The target is an AfsA-related hotdog domain-containing protein from Streptomyces buecherae.

Target sequence: MVVSEPAEAAPYGRFVTQLLASTYHRVFAAEGGDHLSGMLLLEAMRQTALLAAGRTYGLTPSRATMATSRVLFRARAEPGLPLTCTAVPGPLGRDAPQRPSVPVTVTLTQYGRRVAEATSTVLQDF

Starting nanobody, numbered sequentially along the chain: QVQLQESGGGLVQAGGSLRLSCAVSGITAAIQGMYWYRQAPGKQRELVAIILLDGSTFYADSAKGRFTISRDNTKNTVYLQMDNLKPEDTAVYYCNANYNLIDYWGQGTQVTVSS

Folding the sequences together gives this model.
């Protein structure tokens, strides 16, 4: 798990996590030290989206399929600075074949500057 | 510590019924969602039924129309009513919850359906 537990949801249904310092240092050192990899940033966004869907609706993150329809990287993440991940879950869908799904919008920021954004759907499979 | 404990399994003849219970403890009733899985000998564990926080339910095709998941929040307990049981329903049944990306499982309860 590369992100913190989410803070209790804000009034607008947002879920906020932080990239964990221990995971950050380990992955950063392994990748040669001059920037965070896109893979780490994607994993942080994935985990935060799964946590948002789970906390809002009760989906099981370890059994969920996640379809990401759009990812935008807007800036390089600065090493050594705090990185915040924010997820906003949308309405629960119950489309045929009766499989629950949750759209989730995810944003990564550092000091208010957007680093990345993703639009994803969390699907609970049978 | 989140703990899940199943009960209510046993031996039953085909066409019979059983009700499984899953007692939840170790947290203040804040359940993300509750799941029933089953695992027959030599097979992978499979999802049978889901109850979400708003009370919505979802079922595997093999369980539809025969099984009903429900929840009693005053007892912090989840149920799986199994009707019209068939020999192919023979398995160990597990309840499951996921909290903060950690899966919690009960010990399982054996259901055996004889013909």
């Amino acid at each position: 798990m590369v992100v913190s537990e989410p803070a209790e949801a804000a009034p607008y249904g947002r879920f906020v996590t932080q990239l964990l310092a221990s995971t950050y240092h380990r992955v950063f050192a392994a990748e040669g030290g001059d920037h965070l990899s896109g893979m780490l940033l994607l994993e942080a966004m994935r985990q935060t989206a799964l946590l948002a869907a789970g906390r809002t609706y009760g989906l099981t993150p370890s059994r969920a399929t996640m379809a990401t329809s759009r990812v935008l990287f807007r800036a390089r993440a600065e090493p050594g600075l705090p990185l915040t991940c924010t997820a906003v879950p949308g309405p629960l869908g119950r489309d045929a074949p009766q499989r629950p799904s949750v759209p989730v919008t995810v944003t990564l920021t550092q000091y208010g500057r957007r680093v990345a954004e993703a639009t994803s759907t969390v699907l609970q499979d049978f | 510590q989140v703990q899940l404990q199943e009960s209510g399994g046993g031996l039953v003849q085909a066409g019979g019924s059983l009700r499984l219970s899953c007692a939840v403890s170790g947290i203040t009733a804040a359940i993300q969602g509750m799941y029933w899985y089953r695992q027959a000998p030599g097979k992978q564990r499979e999802l049978v039924a889901i109850i979400l926080l708003d009370g919505s339910t979802f079922y595997a095709d093999s369980a539809k129309g025969r099984f009903t998941i429900s929840r009693d929040n005053t007892k912090n307990t989840v149920y799986l009513q199994m009707d019209n049981l068939k020999p192919e329903d023979t398995a160990v049944y597990y309840c499951n919850a996921n909290y903060n990306l950690i899966d919690y499982w009960g010990q399982g309860t054996q259901v055996t359906v004889s013909s």

All structures and effects on binding here are computed predictions, with none measured by experiment.

## Mutant 1: position 32

Changing binder glutamine 32 to lysine, in CDR1, leaves predicted binding essentially unchanged. Glutamine only grazes target Gly58, whereas lysine hydrogen-bonds to the backbone of target Arg55. Losses elsewhere, including binder Leu53's hold on target Tyr57, may offset this gain. The mutation is not kept.

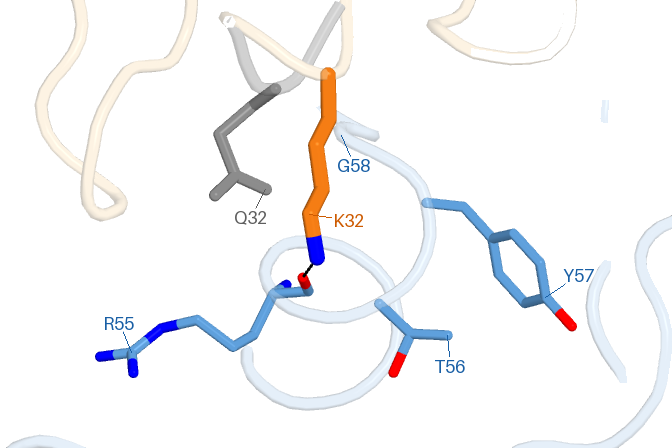
Glutamine 32 to lysine near target Arg55 and Gly58, overlaid in the new pose, with the old side chain gray, the new orange and target residues blue. Here and below, any dashes link polar atoms that lie close in one sampled model; some don't hold up in repeat predictions, and the text doesn't count them.

## Mutant 2: position 52

Leucine 52 to valine, in CDR2, greatly reduces predicted binding. The leucine rests against target Leu59 and Leu92. The mutant cannot be placed reliably on the target, but valine is plausibly too short to reach this hydrophobic patch.

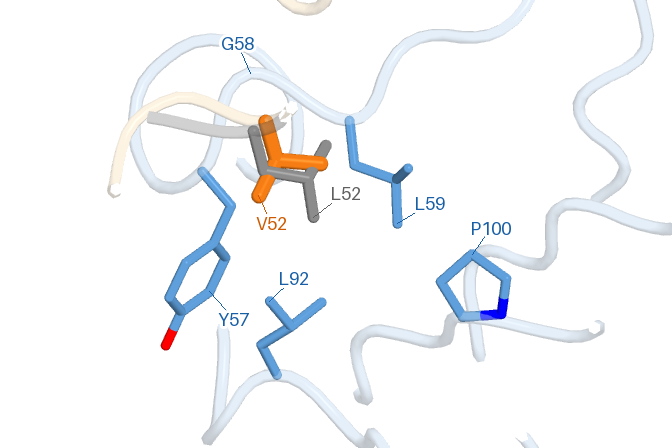
Leucine 52 to valine beside target Leu59 and Leu92.

## Mutant 3: positions 29, 98 and 100

With alanine 29 to serine, asparagine 98 to threonine and asparagine 100 to glutamine, predicted binding is reduced. Binder Ala29 has no stable contact to lose. In CDR3, Asn98 lies against target Thr60 and Pro61, and Asn100 hydrogen-bonds to target Glu5 and Arg55. These two sites are the likelier causes, though the new contacts are uncertain.

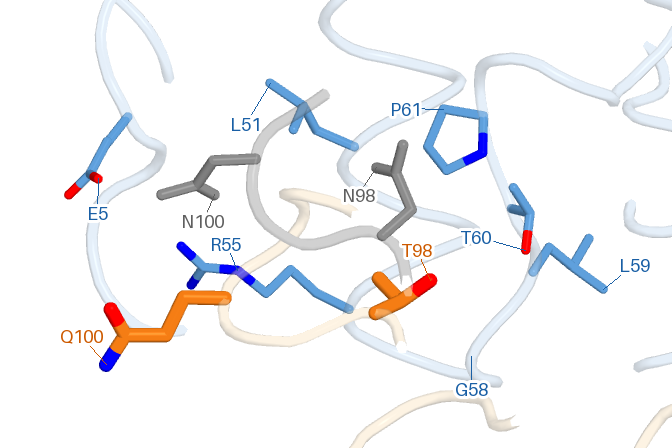
Asparagine 98 to threonine and asparagine 100 to glutamine, overlaid on the earlier pose near target Glu5, Arg55 and Thr60.

## Mutant 4: positions 53, 58 and 103

Leucine 53 to proline, phenylalanine 58 to leucine and aspartate 103 to serine together reduce predicted binding sharply. Originally, the backbone of Leu53 bonds to that of target Tyr57, Phe58 contacts target Arg94, Pro100 and Phe126, and Asp103 bonds to target Ser62. No dependable pose emerges, but proline's missing amide hydrogen and the lost aromatic ring could both contribute.

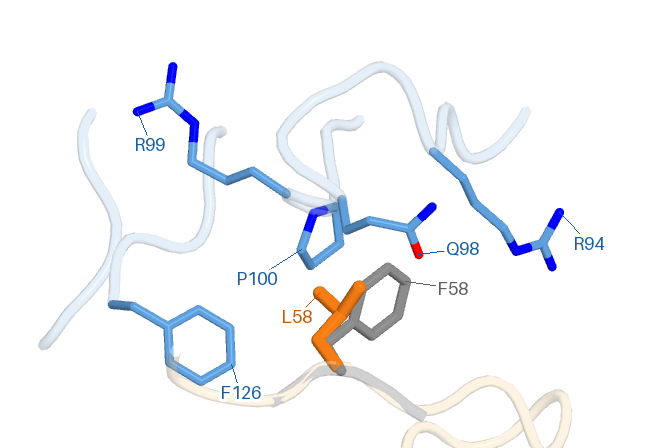
Phenylalanine 58 to leucine, overlaid on the earlier pose near target Arg94, Pro100 and Phe126.

## Mutant 5: positions 35, 53 and 99

Tyrosine 35 to aspartate is combined with leucine 53 to serine and tyrosine 99 to histidine, and predicted binding is reduced. Tyr35, in CDR1, hydrogen-bonds to target Gly58, Thr60 and Gln124, a network that a short carboxylate probably cannot span. The other mutations may disturb packing against target Tyr57 and Arg55, and the uncertain pose leaves the cause open.

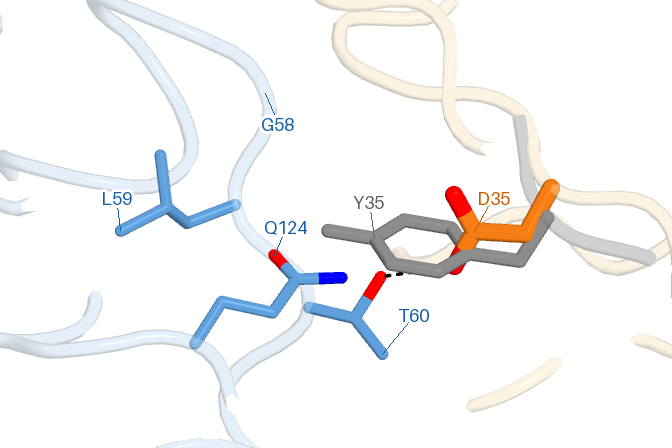
Tyrosine 35 to aspartate near target Gly58, Thr60 and Gln124.

## Mutant 6: position 100

Asparagine 100 to glutamine, on its own, makes no appreciable difference to predicted binding. The hydrogen bonds to target Glu5 and Arg55 disappear, and glutamine finds no lasting partner. Those bonds therefore seem dispensable, which points suspicion in mutant 3 toward position 98. The starting design is retained.

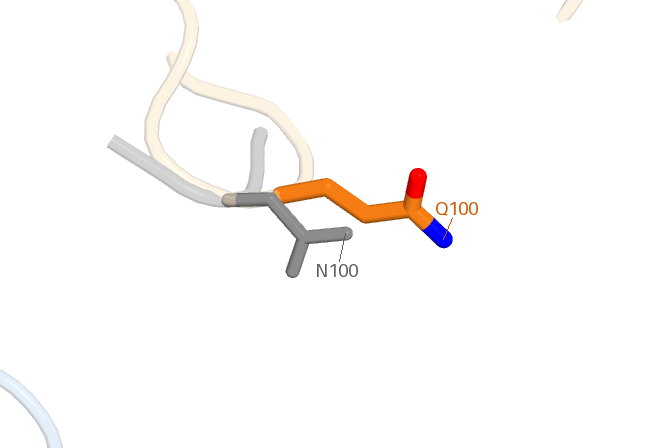
Asparagine 100 to glutamine, overlaid in the new pose, with no target residue close enough to draw.

## Mutant 7: positions 32, 58 and 99

Glutamine 32 to glutamate, phenylalanine 58 to tyrosine and tyrosine 99 to tryptophan bring a large reduction in predicted binding. The added hydroxyl may fit poorly where binder Phe58 meets target Pro100 and Phe126, or tryptophan may crowd target Arg55. Without a trustworthy pose, neither can be separated from the new charge in CDR1.

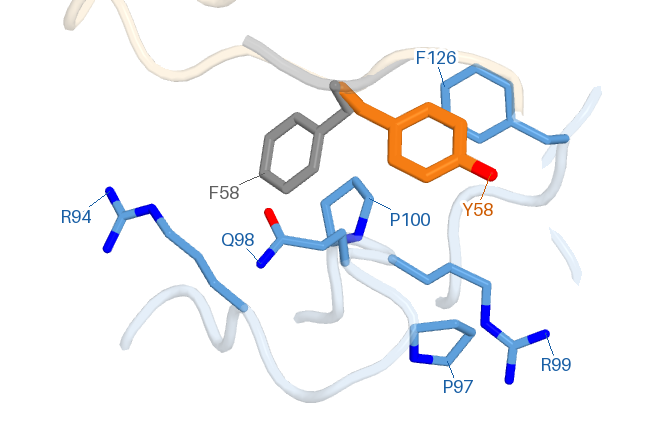
Phenylalanine 58 to tyrosine, overlaid on the earlier pose near target Arg94, Pro100 and Phe126.

## Mutant 8: positions 99, 101 and 103

CDR3 receives tyrosine 99 to aspartate, leucine 101 to glycine and aspartate 103 to asparagine. Predicted binding is greatly reduced. Binder Leu101 ordinarily covers target Met1, Leu51 and Pro61, and glycine removes that hydrophobic side chain while loosening the loop. This is a plausible cause, although the mutations are not separated and the pose is unresolved.

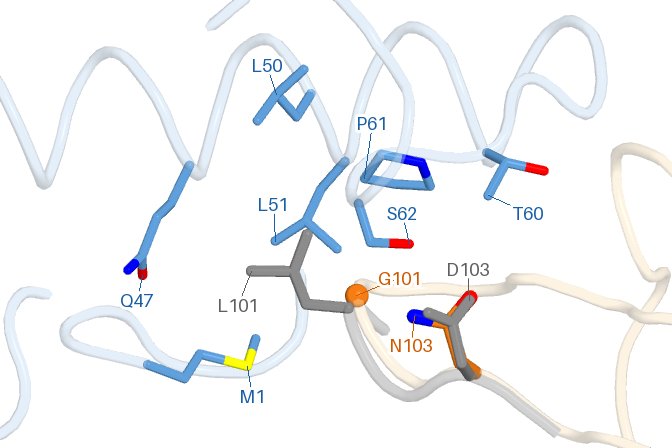
Leucine 101 to glycine and aspartate 103 to asparagine, overlaid on the earlier pose near target Leu51, Pro61 and Ser62.

## Mutant 9: positions 52, 53 and 100

After leucine 52 to isoleucine, leucine 53 to glycine and asparagine 100 to glutamine, predicted binding is reduced. The new contacts are unclear, but the glutamine is tolerated alone, which implicates CDR2. Isoleucine, branched near the backbone like valine, may fit target Leu59 and Leu92 poorly, and glycine offers target Tyr57 no side chain.

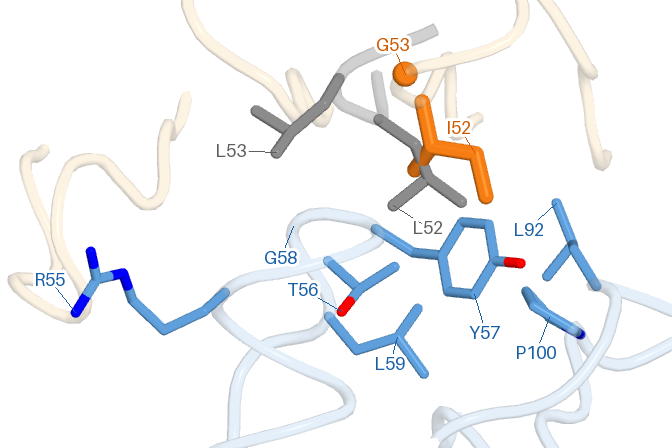
Leucine 52 to isoleucine and leucine 53 to glycine near target Tyr57, Leu59 and Leu92.

## Mutant 10: position 58

Phenylalanine 58 to valine reduces predicted binding severely. No convincing complex remains, and here a single mutation is responsible. The broad ring lies across target Arg94, Pro100 and Phe126, a surface that valine is probably too small to cover.

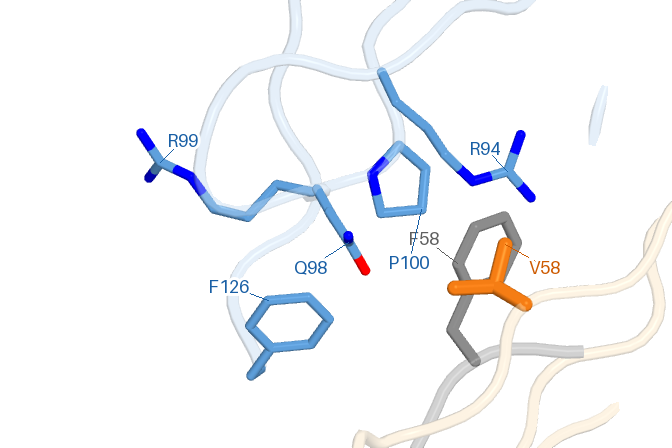
Phenylalanine 58 to valine beside target Arg94, Pro100 and Phe126.

## Mutant 11: positions 32, 33 and 98

Combining glutamine 32 to aspartate, glycine 33 to isoleucine and asparagine 98 to tyrosine leaves predicted binding much reduced. Binder Gln32 and Gly33 skim target Gly58, while Asn98 meets target Thr60 and Pro61. Two much bulkier side chains may crowd this target loop, though there is no reliable structure to confirm it.

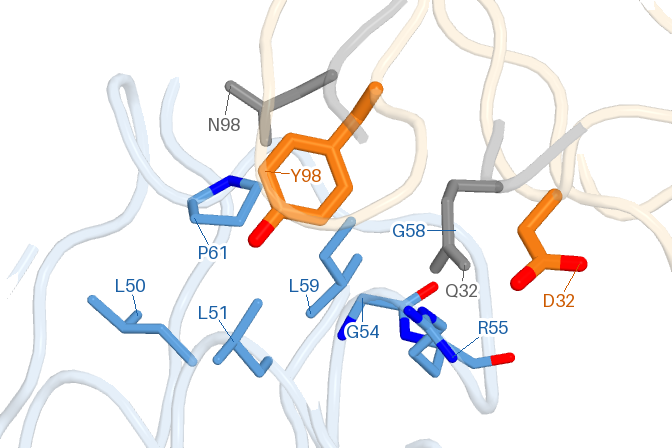
Asparagine 98 to tyrosine and glutamine 32 to aspartate, overlaid on the earlier pose near target Arg55, Gly58 and Pro61.

## Mutant 12: positions 56, 99 and 100

Serine 56 to threonine, tyrosine 99 to tryptophan and asparagine 100 to glutamate strongly reduce predicted binding. Threonine may disturb the serine's hydrogen bond to target Arg94, and glutamate may be repelled by target Glu5. The tryptophan, shared with mutant 7, is also suspect. The pose is too uncertain to decide among them.

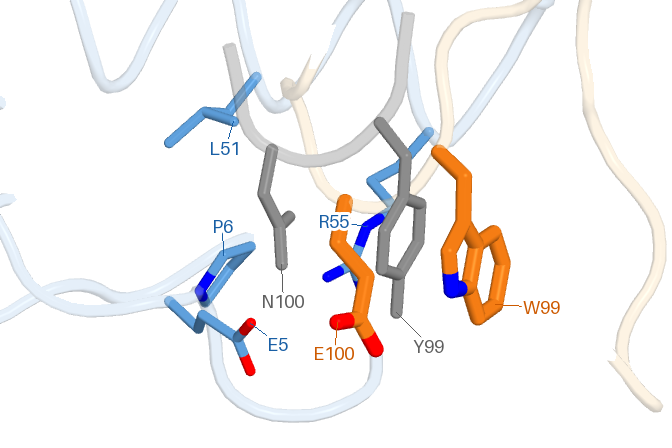
Asparagine 100 to glutamate and tyrosine 99 to tryptophan, overlaid on the earlier pose near target Glu5 and Arg55.

## Mutant 13: positions 30, 52 and 56

With alanine 30 to serine, leucine 52 to phenylalanine and serine 56 to glutamine, predicted binding is greatly improved. Binder Phe52 keeps the contacts with target Leu59 and Leu92 and also reaches Pro100. Gln56 trades serine's hydrogen bond to target Arg94 for one to the backbone of target Leu92. Position 30 still has no steady partner.

Fuller coverage of the hydrophobic patch and the new bond plausibly outweigh binder Tyr35's lost contacts with target Thr60, though no mutation can be credited alone. This becomes the best design so far.

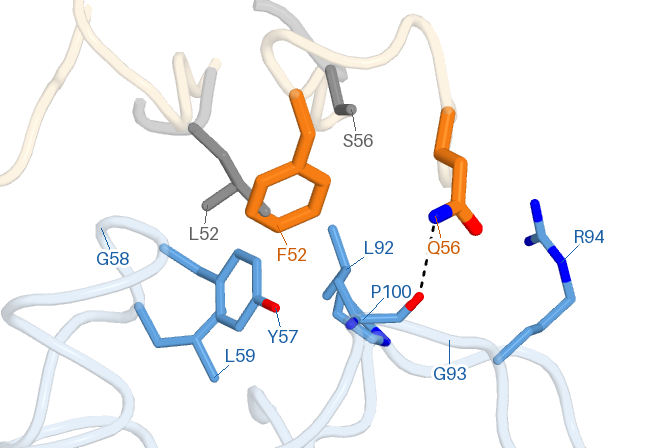
Leucine 52 to phenylalanine and serine 56 to glutamine near target Leu59, Leu92, Arg94 and Pro100.

## Mutant 14: position 32

Glutamine 32 to lysine, made in this new background, improves predicted binding. Glutamine here already leans on target Tyr57. Lysine preserves that contact and adds a hydrogen bond to the backbone of target Arg55, near a helix end where exposed carbonyls suit a positive charge. Having both interactions may explain the difference from mutant 1. Lys32 joins the best design so far.

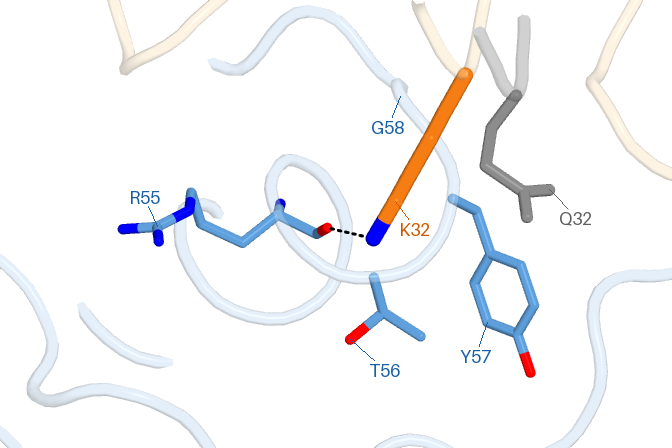
Glutamine 32 to lysine beside target Arg55 and Tyr57.

## Mutant 15: positions 29, 33 and 99

Alanine 29 to serine, glycine 33 to serine and tyrosine 99 to aspartate leave predicted binding about the same. Binder Ser33 gains a hydrogen bond to the backbone of target Gly58, while positions 29 and 99 lack stable contacts before and after. Binder Tyr37 and Asn96 lose interactions with target Arg63, perhaps cancelling the gain. None of these mutations is carried forward.

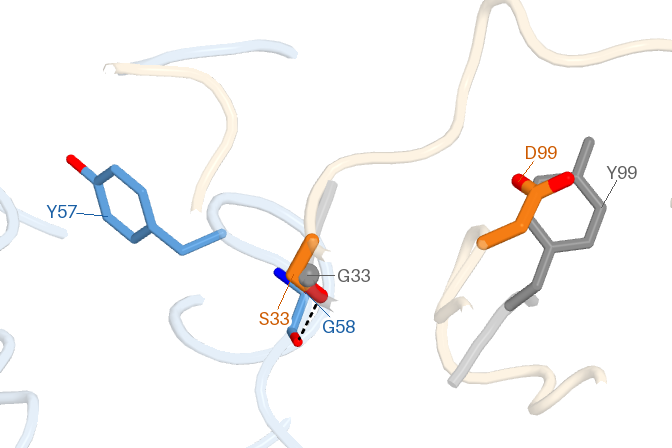
Glycine 33 to serine and tyrosine 99 to aspartate, with target Tyr57 and Gly58.

## Mutant 16: position 50

Isoleucine 50 to tyrosine, in CDR2, reduces predicted binding sharply. Both side chains touch target Pro100 and Phe126, so the direct contacts do not explain the result. The larger ring may displace its neighbours: binder Tyr35 and Tyr37 gain contact with target Phe126 but lose interactions with Thr60, Gln124 and Arg63. Isoleucine stays.

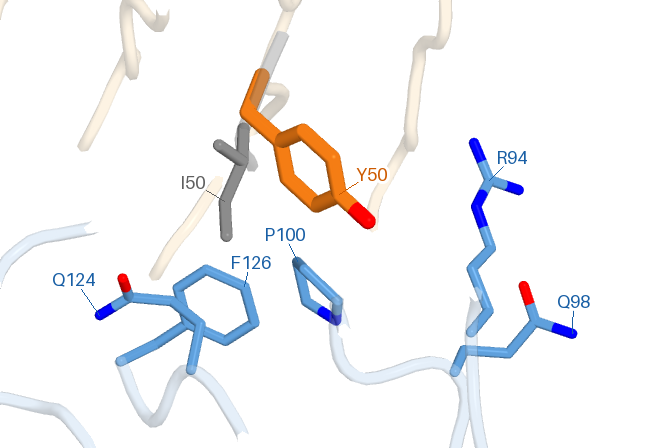
Isoleucine 50 to tyrosine near target Pro100, Gln124 and Phe126.

## Mutant 17: positions 53, 99 and 103

When leucine 53 to isoleucine, tyrosine 99 to aspartate and aspartate 103 to glutamine are combined, predicted binding is reduced. Positions 53 and 99 have no persistent contacts in either design. Binder Asp103, however, now forms a salt bridge with target Arg63, whereas neutral glutamine merely brushes target Thr60. Losing that charge pair is a likely cause, although binder Lys32 and Asn96 also lose hydrogen bonds.

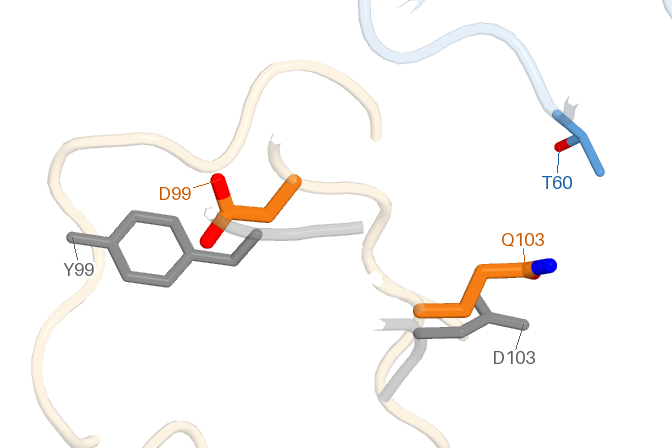
Aspartate 103 to glutamine and tyrosine 99 to aspartate, overlaid in the new pose, with target Thr60.

## What the target favors

The best design overall is mutant 14, carrying alanine 30 to serine, glutamine 32 to lysine, leucine 52 to phenylalanine and serine 56 to glutamine. Its predicted binding is greatly improved over the start, and its interface is modelled with moderate confidence.

Final sequence: QVQLQESGGGLVQAGGSLRLSCAVSGITASIKGMYWYRQAPGKQRELVAIIFLDGQTFYADSAKGRFTISRDNTKNTVYLQMDNLKPEDTAVYYCNANYNLIDYWGQGTQVTVSS

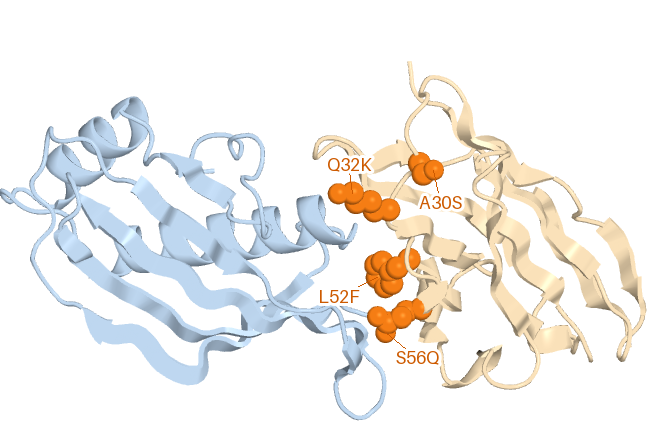
The final complex, with the target pale blue, the binder pale orange and side chains that differ from the start as orange spheres.

The predictions favor a hydrophobic CDR2 face over target Leu59, Leu92, Pro100 and Phe126, with phenylalanines at binder positions 52 and 58 and a compact isoleucine at 50. Around it, they favor long side chains that hydrogen-bond to the target backbone: Lys32, Tyr35 and Gln56. In CDR3, they appear to prefer leucine at 101 against target Leu51 and an acid at 103 facing target Arg63, though neither is tested alone.

The clearest substitutions to avoid are valine at binder position 52 or 58 and tyrosine at 50. Combined mutations also caution against bulk at 33 and 98 and aspartate at 35. An extra hydrogen bond does not always improve predicted binding, and seems to help most when the surrounding packing is preserved.